# Changing a nanobody against a bacterial DUF2442 protein

The starting design is a 118-residue nanobody with no reliably predicted position on its target, a bacterial DUF2442 domain-containing protein. All structures and outcomes here are computed, not measured.

Target sequence: MQRSNTPPPDVKAVRITEKRLTFDLEDGRTISVPLACYPTLMLATPRERAHFEICHSSVHWPKLDCDISSDGLLRGAPEARKYAEKAWRNRCHPAPRLIPEMAGKA

Starting nanobody: EVQLVESGGGVVQPGGSLRLSCAASGFTFSFSLMAWYRQAAGIERELIASIISPDFKLYVDSVKGRFTISRDNSENTMYLQMNSLRAEDTGLYYCARVVPTAGLTFYWGQGTLVTVSS

Backbone model:
């Protein structure tokens, strides 16, 4: 009941540097992880990183479609590989325009 | 000063293999965002593969299953193992360091030529 059912702590503040993502939690803890664990944030501009919304125990970056929970940070869970790869593909110089396979025909 | 030096290019027959190396200096290599780009004749430089860590690698679809990117942080070296090479893999292969800024800043090596021909 109480262990895995303990609600994740609310996020009080978020700080991001070139190397670290840090959450200050309402329960008084501060958690800091390498930014490289979240390539979507790592590849983002400082302006995009700064544009976030705190909602209880989660932080959402609307321009990046990225959500990180205090519980995820506490567990050391890195960003899901699929989202990291998408962010990378979009950021590492737009690949020479891929003509979408018959995208305009359907 | 950032320096990237590619090596390992050459001439190979279709179906052959090559291993490219990129020796890096002048920056903190660990957790740096590194990539291989390819430039074929008449085409802009295109991303082939990139790496942050063993857990975060990316490949374009045309090379998945054939190419493997890796890095050795103790030797400040990134690698690209290219297997099952095809004629369309011919081109100048560049090592790149990518630095996230307001836009991305790229540091390029000189390139190493790979020619796949019968």
């Amino acid at each position: 009941m109480q262990r895995s059912n303990t609600p994740p702590p609310d996020v009080k503040a978020v700080r991001i540097t070139e190397k670290r993502l840090t959450f200050d939690l309402e329960d008084g803890r501060t958690i800091s992880v390498p930014l490289a664990c979240y390539p979507t944030l790592m590849l983002a501009t400082p302006r995009e990183r700064a544009h976030f919304e705190i909602c209880h125990s989660s932080v959402h970056w609307p321009k990046l479609d990225c959500d990180i929970s205090s519980d995820g940070l506490l567990r050391g869970a890195p960003e899901a590989r699929k989202y990291a790869e998408k962010a990378w593909r979009n950021r590492c110089h737009p690949a020479p325009r891929l003509i979408p396979e018959m995208a305009g025909k359907a | 000063e950032v320096q990237l030096v590619e090596s390992g290019g050459g001439v190979v027959q279709p179906g052959g293999s090559l291993r490219l190396s990129c020796a890096a200096s002048g920056f903190t290599f660990s957790f740096s965002l590194m990539a291989w780009y390819r430039q074929a004749a008449g085409i802009e430089r295109e991303l082939i593969a990139s790496i942050i860590s063993p857990d975060f690698k990316l490949y374009v679809d045309s090379v998945k299953g054939r190419f493997t990117i890796s890095r050795d942080n103790s030797e400040n070296t990134m690698y690209l193992q290219m297997n099952s090479l095809r004629a369309e893999d011919t081109g100048l292969y560049y090592c790149a360091r990518v630095v996230p800024t307001a836009g991305l800043t790229f540091y390029w090596g000189q390139g190493t030529l790979v020619t796949v021909s019968s």

Numbering runs sequentially along each chain, not by an antibody scheme. Residues are the nanobody's unless marked as the target's. Each variant is built from, and compared with, the best design so far: the incumbent.

1. With L58R+Y59D, is predicted binding tightened or loosened? Loosened, by the look of it. A leucine and a tyrosine in CDR2, the second binding loop, become charged residues. Losing hydrophobic surface may be the cost, but neither design is placed reliably enough to tell.

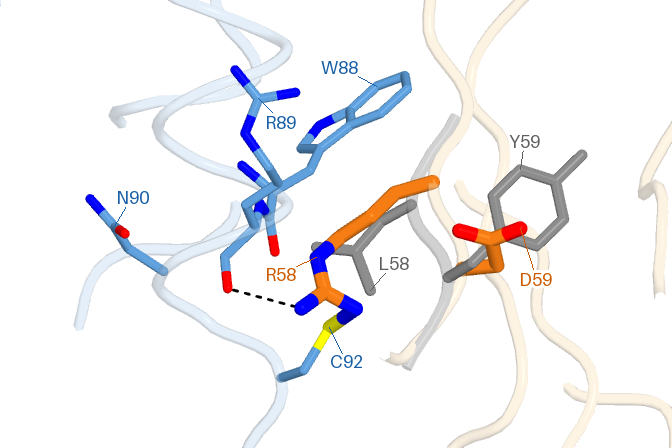
L58R+Y59D near target Trp88, Arg89 and Cys92, with the old binder laid onto the new pose, old side chains gray, new ones orange and target residues blue. Only one of the repeated predictions is pictured each time, with dashes for its possible hydrogen bonds; the text follows the consensus of the predictions, so the two can differ.

2. Would L58N+F106A disrupt binding? No, predicted binding looks undisturbed. CDR2 gains a polar amide and CDR3 loses an aromatic ring, but the placement remains uncertain. The starting design stays the incumbent.

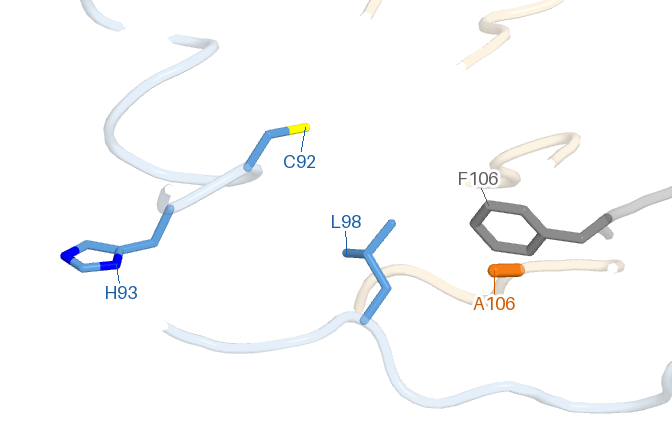
F106A with target Cys92, His93 and Leu98.

3. Is I52V+T101Q a better binder than the incumbent? No, it is predicted to bind worse. The variant shortens a hydrophobic side chain in CDR2 and lengthens a polar one in CDR3. There are no trustworthy contacts to explain the decline.

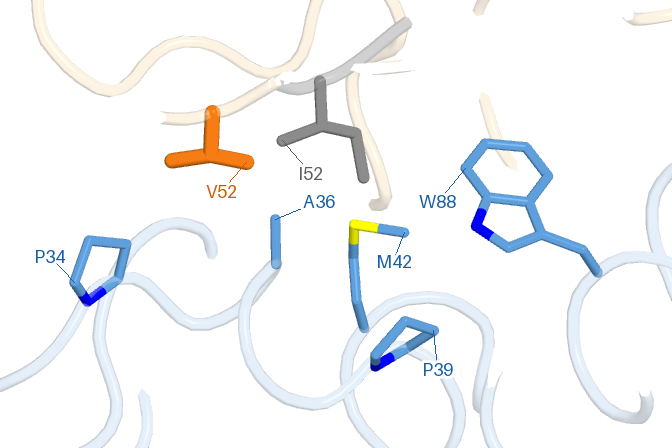
I52V with target Ala36, Pro39, Met42 and Trp88.

4. Is binding lost with L33A+A102Y? No, it is predicted to be preserved. Ala33 in CDR1 rests against target Trp88, while the large Tyr102 in CDR3 finds no consistent partner. With no clear gain, neither change is kept.

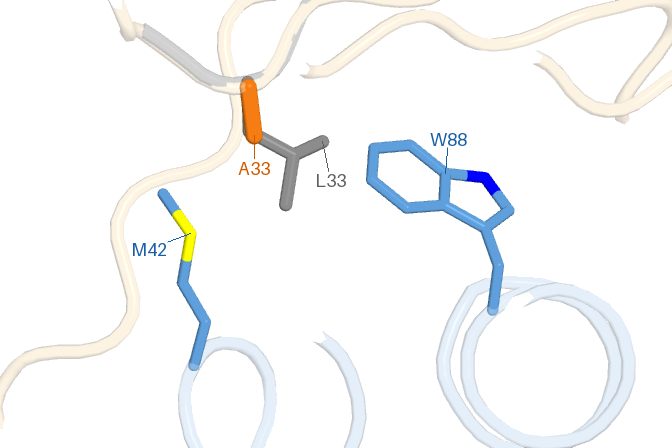
L33A with target Met42 and Trp88, the old binder laid onto the new pose.

5. Is S53G+A102D harmful or helpful to the modelled complex? Very helpful. Gly53 in CDR2 only grazes target Ala36, as Asp102 does target Thr45, so direct contacts explain little. Glycine's flexibility might let its loop settle, or aspartate might suit an exposed site, but the two effects cannot be separated. Both changes carry forward.

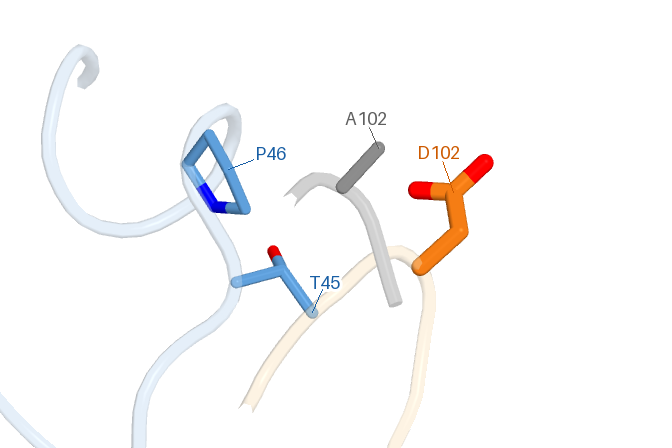
A102D with target Thr45 and Pro46.

6. Is K57Y+L58I bad news for predicted binding? Yes, very bad news. Tyr57 makes a backbone hydrogen bond to target Arg81, which Lys57 only brushed, and Ile58 keeps leucine's contacts with target Glu85 and Trp88. The damage may lie nearby: Ile52 loses target Ala36, Phe56 loses target Cys37, and Phe31 trades target Pro34 for target Lys19. A new hydrogen bond need not improve the interface as a whole.

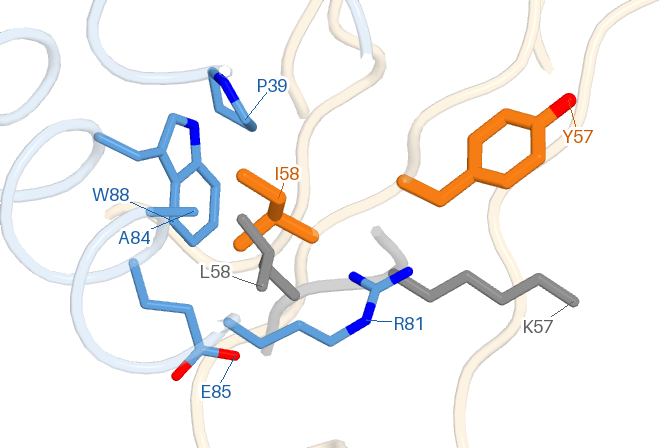
K57Y+L58I with target Arg81, Ala84, Glu85 and Trp88.

7. Does G53I+Y59R tighten or loosen binding? It loosens it, according to the prediction. Despite its bulk, Ile53 only skims target Ala36 and Pro78. Arg59 gives up tyrosine's light contacts with target Glu85, Trp88 and Arg89. The framework's Lys64 also loses its salt bridge to target Glu85, a plausible part of the cost.

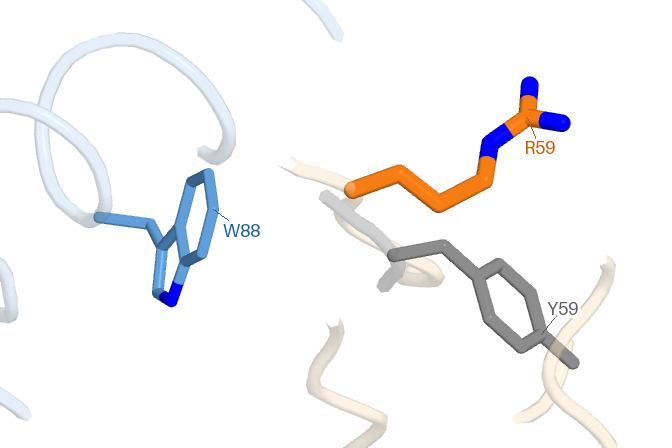
Y59R with target Trp88.

8. Would S32V+S50W disrupt binding? Yes, predicted binding is disrupted. Position 32 in CDR1 grazes target Met42 either way. In CDR2, Trp50 reaches target Leu43, Trp88 and Cys92 but forfeits serine's hydrogen bond to that tryptophan. The nanobody shifts, separating Tyr37 and Leu47 from target Cys92 and breaking Asp61's salt bridge to target Arg89. The new ring may be too large for this spot.

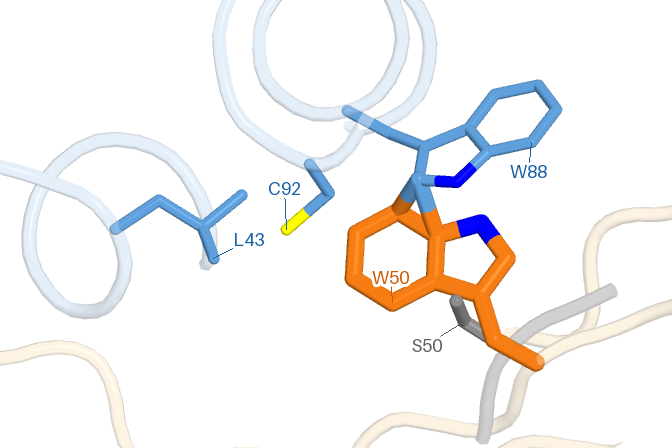
S50W with target Leu43, Trp88 and Cys92.

9. Does F31Y+F106L make a better binder than the incumbent? No, it is expected to bind worse. Phe31 in CDR1 lies against target Pro34 and Ala36, whereas Tyr31 only brushes target Ala36 and Met42. In CDR3, Leu106 loses phenylalanine's contact with target Pro96 and finds no steady replacement. Flat rings pair well with prolines, and these losses may outweigh the packing gained elsewhere.

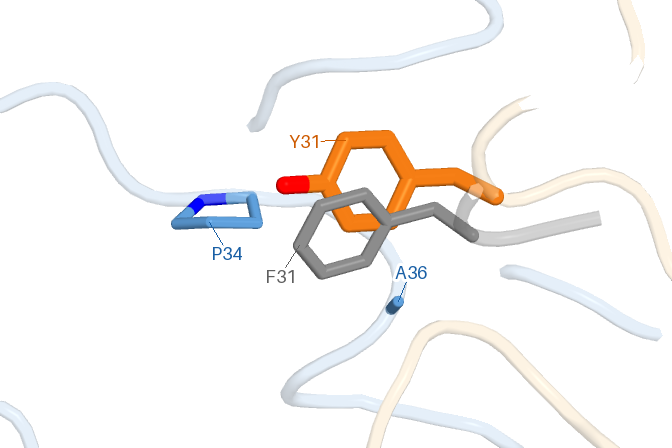
F31Y with target Pro34 and Ala36.

10. Is binding lost with I52F+L104I? No, there is a large predicted gain. Where Ile52 met target Ala36 and Pro39, Phe52 spans target Pro39, Met42, Leu43 and Trp88, a hydrophobic patch well suited to an aromatic ring. Ile104 in CDR3 keeps target Arg91 but loses target Cys92. The nanobody resettles, bringing Leu58 against target Ala84 and Pro100 against target Ala44, although Asp61's salt bridge goes. Phe52 seems the likelier contributor, but it is not tested alone. Both changes carry forward.

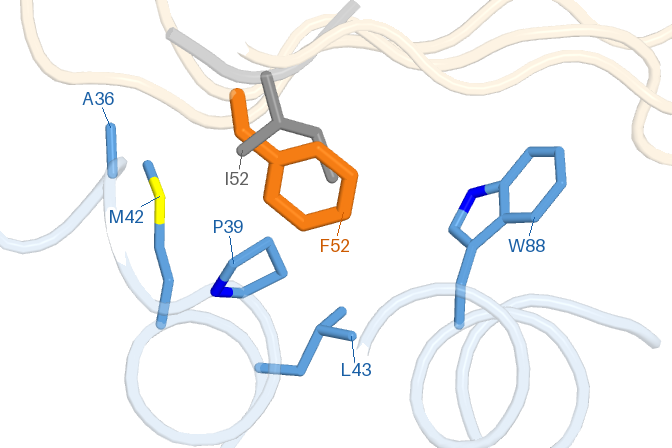
I52F with target Ala36, Pro39, Met42, Leu43 and Trp88.

11. Is F31Y+F56L harmful or helpful to the predicted complex? Very harmful. Phe56 in CDR2 touches target Cys37, Pro39, Glu79, Arg81 and Ala84, bridging two stretches of the chain, and Leu56 retains only the proline. The pose moves, and position 31 switches from target Lys19 to target Pro34. Leucine is hydrophobic too, but apparently lacks the ring's reach.

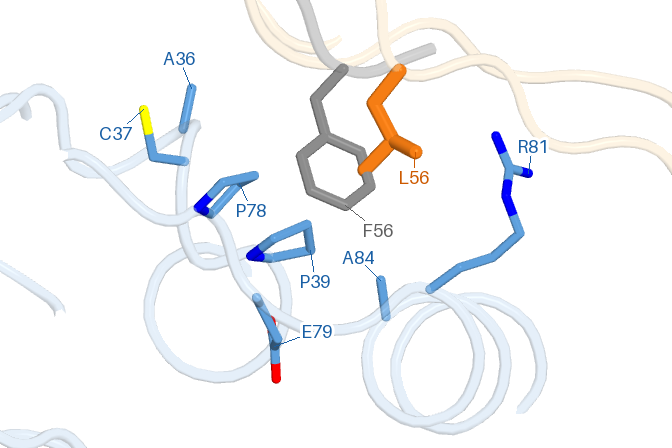
F56L with target Cys37, Pro39, Glu79, Arg81 and Ala84.

12. Is F31S+F52I bad news for binding? Yes, the prediction says so. Back as isoleucine, residue 52 holds target Pro39 but releases target Met42, Leu43 and Trp88. Little Ser31 only grazes target Lys19, which phenylalanine lay against, and target Met42. Both changes remove packing surface, so either could contribute.

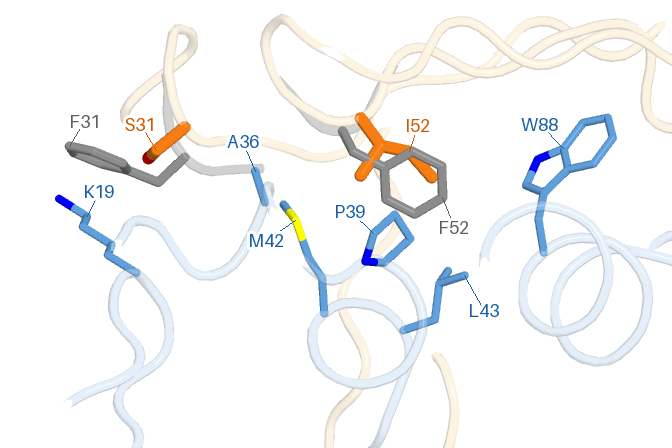
F31S+F52I with target Lys19, Pro39, Met42, Leu43 and Trp88.

13. With F52I+P100V, is modelled binding tightened or loosened? Loosened, it seems. Val100 in CDR3 keeps proline's contacts with target Leu43 and Ala44 and adds target Thr45, but Ile52 reaches only target Ala36 and Pro39. A second decline involving F52I strengthens the case for a ring there.

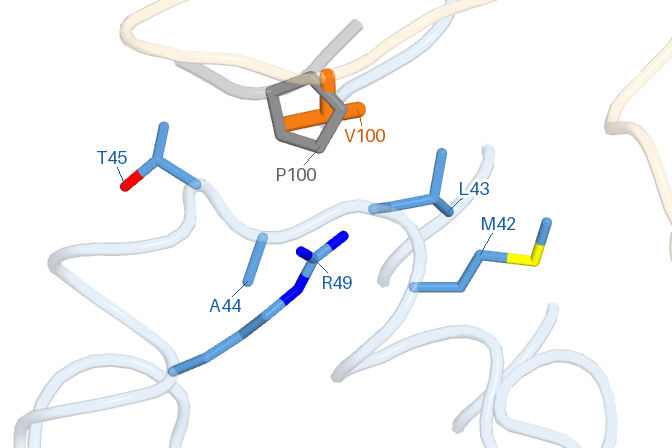
P100V with target Leu43, Ala44 and Thr45.

14. Would Y59N+F106Y disrupt binding? Yes, predicted binding is badly disrupted. Asn59 brushes target Trp88 much as tyrosine did. With its added hydroxyl, residue 106 moves from target Cys92 to target Pro96, while Phe56 loses target Arg81. These modest differences do not readily explain so large a drop.

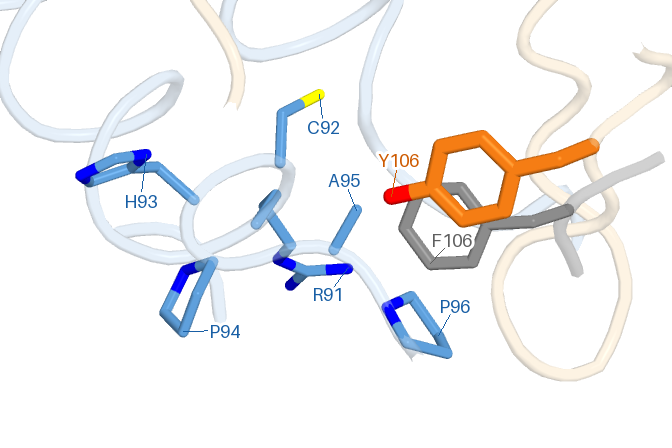
F106Y with target Cys92, His93, Pro94 and Pro96.

15. Is L33I+G53S a better binder than the incumbent? Yes, it is predicted to bind better. Leu33 leaned on target Leu43, whereas Ile33, branched nearer the backbone, meets target Met42 and Trp88. The restored Ser53 just grazes target Ala36, as glycine did. As the pose shifts, target Trp88 gains packing from Ala35 and Val98, loses it from Leu58, and hydrogen-bonds to Tyr37 instead of Ser50. Fuller enclosure of that ring may explain the gain. Both changes carry forward.

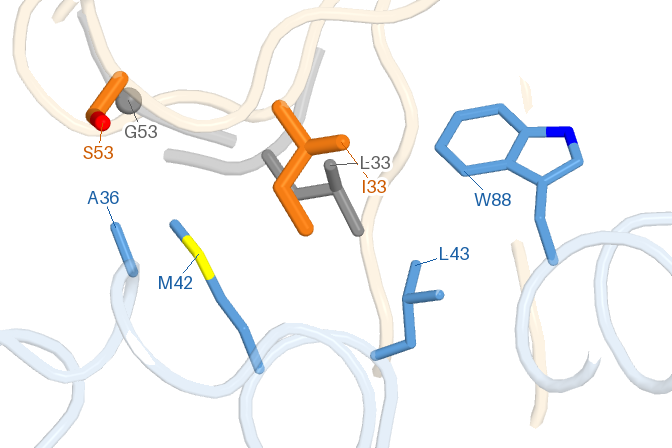
L33I+G53S with target Ala36, Met42, Leu43 and Trp88.

16. Is binding lost with F56K+P100Q? Yes, predicted binding declines sharply, and the nanobody can no longer be placed reliably. In the incumbent, Phe56 nestles among target Cys37, Pro39, Pro78, Glu79, Arg81 and Ala84, while Pro100 rests on target Leu43. Flexible charged or polar side chains are probably poor substitutes for these nonpolar rings, though neither change can be singled out.

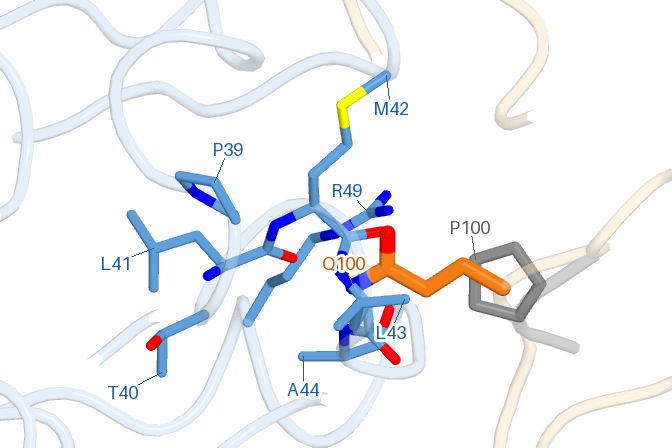
P100Q with target Met42, Leu43 and Ala44, the variant laid onto the earlier design's pose.

17. Is F31N+F106R harmful or helpful to the modelled complex? Neither; it is roughly neutral. Asn31 keeps the contact with target Lys19. Phe106 lay along target Cys92, His93 and Pro94; Arg106 still touches the cysteine and hydrogen-bonds to the backbone of target Arg91, Cys92 and His93. Those bonds may offset lost packing, while the contacts around target Trp88 partly revert to their earlier arrangement. The incumbent stays.

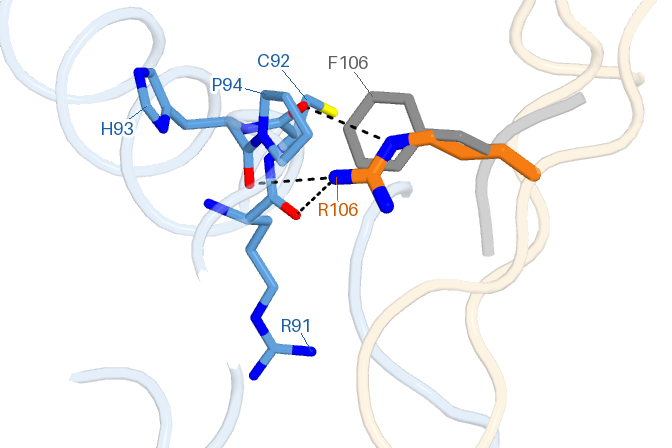
F106R with target Arg91, Cys92, His93 and Pro94.

The best design overall is variant 15, which differs from the start by L33I+I52F+A102D+L104I. It is predicted to bind far better than the starting nanobody, with a confidently modelled interface.

Final nanobody: EVQLVESGGGVVQPGGSLRLSCAASGFTFSFSIMAWYRQAAGIERELIASIFSPDFKLYVDSVKGRFTISRDNSENTMYLQMNSLRAEDTGLYYCARVVPTDGITFYWGQGTLVTVSS

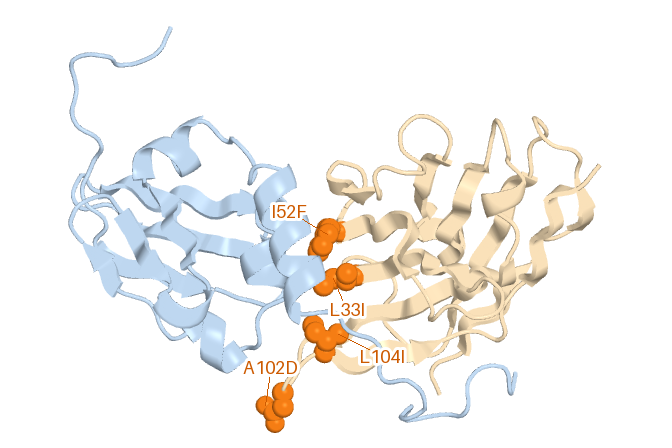
The whole final complex, with the target pale blue, the nanobody pale orange and side chains that differ from the start as orange spheres.

What does this target want from a binder? The predictions favor hydrophobic cover for target Pro39, Met42, Leu43 and Trp88, though paired changes make each residue's role an inference. Phenylalanines at 52 and 56 make the broadest contacts. Ile33, Ala35, Leu47, Val98 and a small Ser50 surround target Trp88, with Tyr37 supplying a hydrogen bond.

Around that core, the favored design sets Leu58 against target Ala84 and Glu85, pairs positive Lys64 with that glutamate, and rests Pro100 on target Leu43. Ile104 and Phe106 cover the target's Arg91 to Pro94, where a hydrogen-bonding arginine at 106 also appears tolerated. Asp102 arrives with a large predicted gain, but its role is unexplained.

The predictions argue against smaller aliphatic residues at 52 or 56, lysine at 56 and a bulky ring at 50. Every variant that replaces Tyr59 or Pro100, or puts leucine or tyrosine at 106, also fares worse, so those changes deserve caution.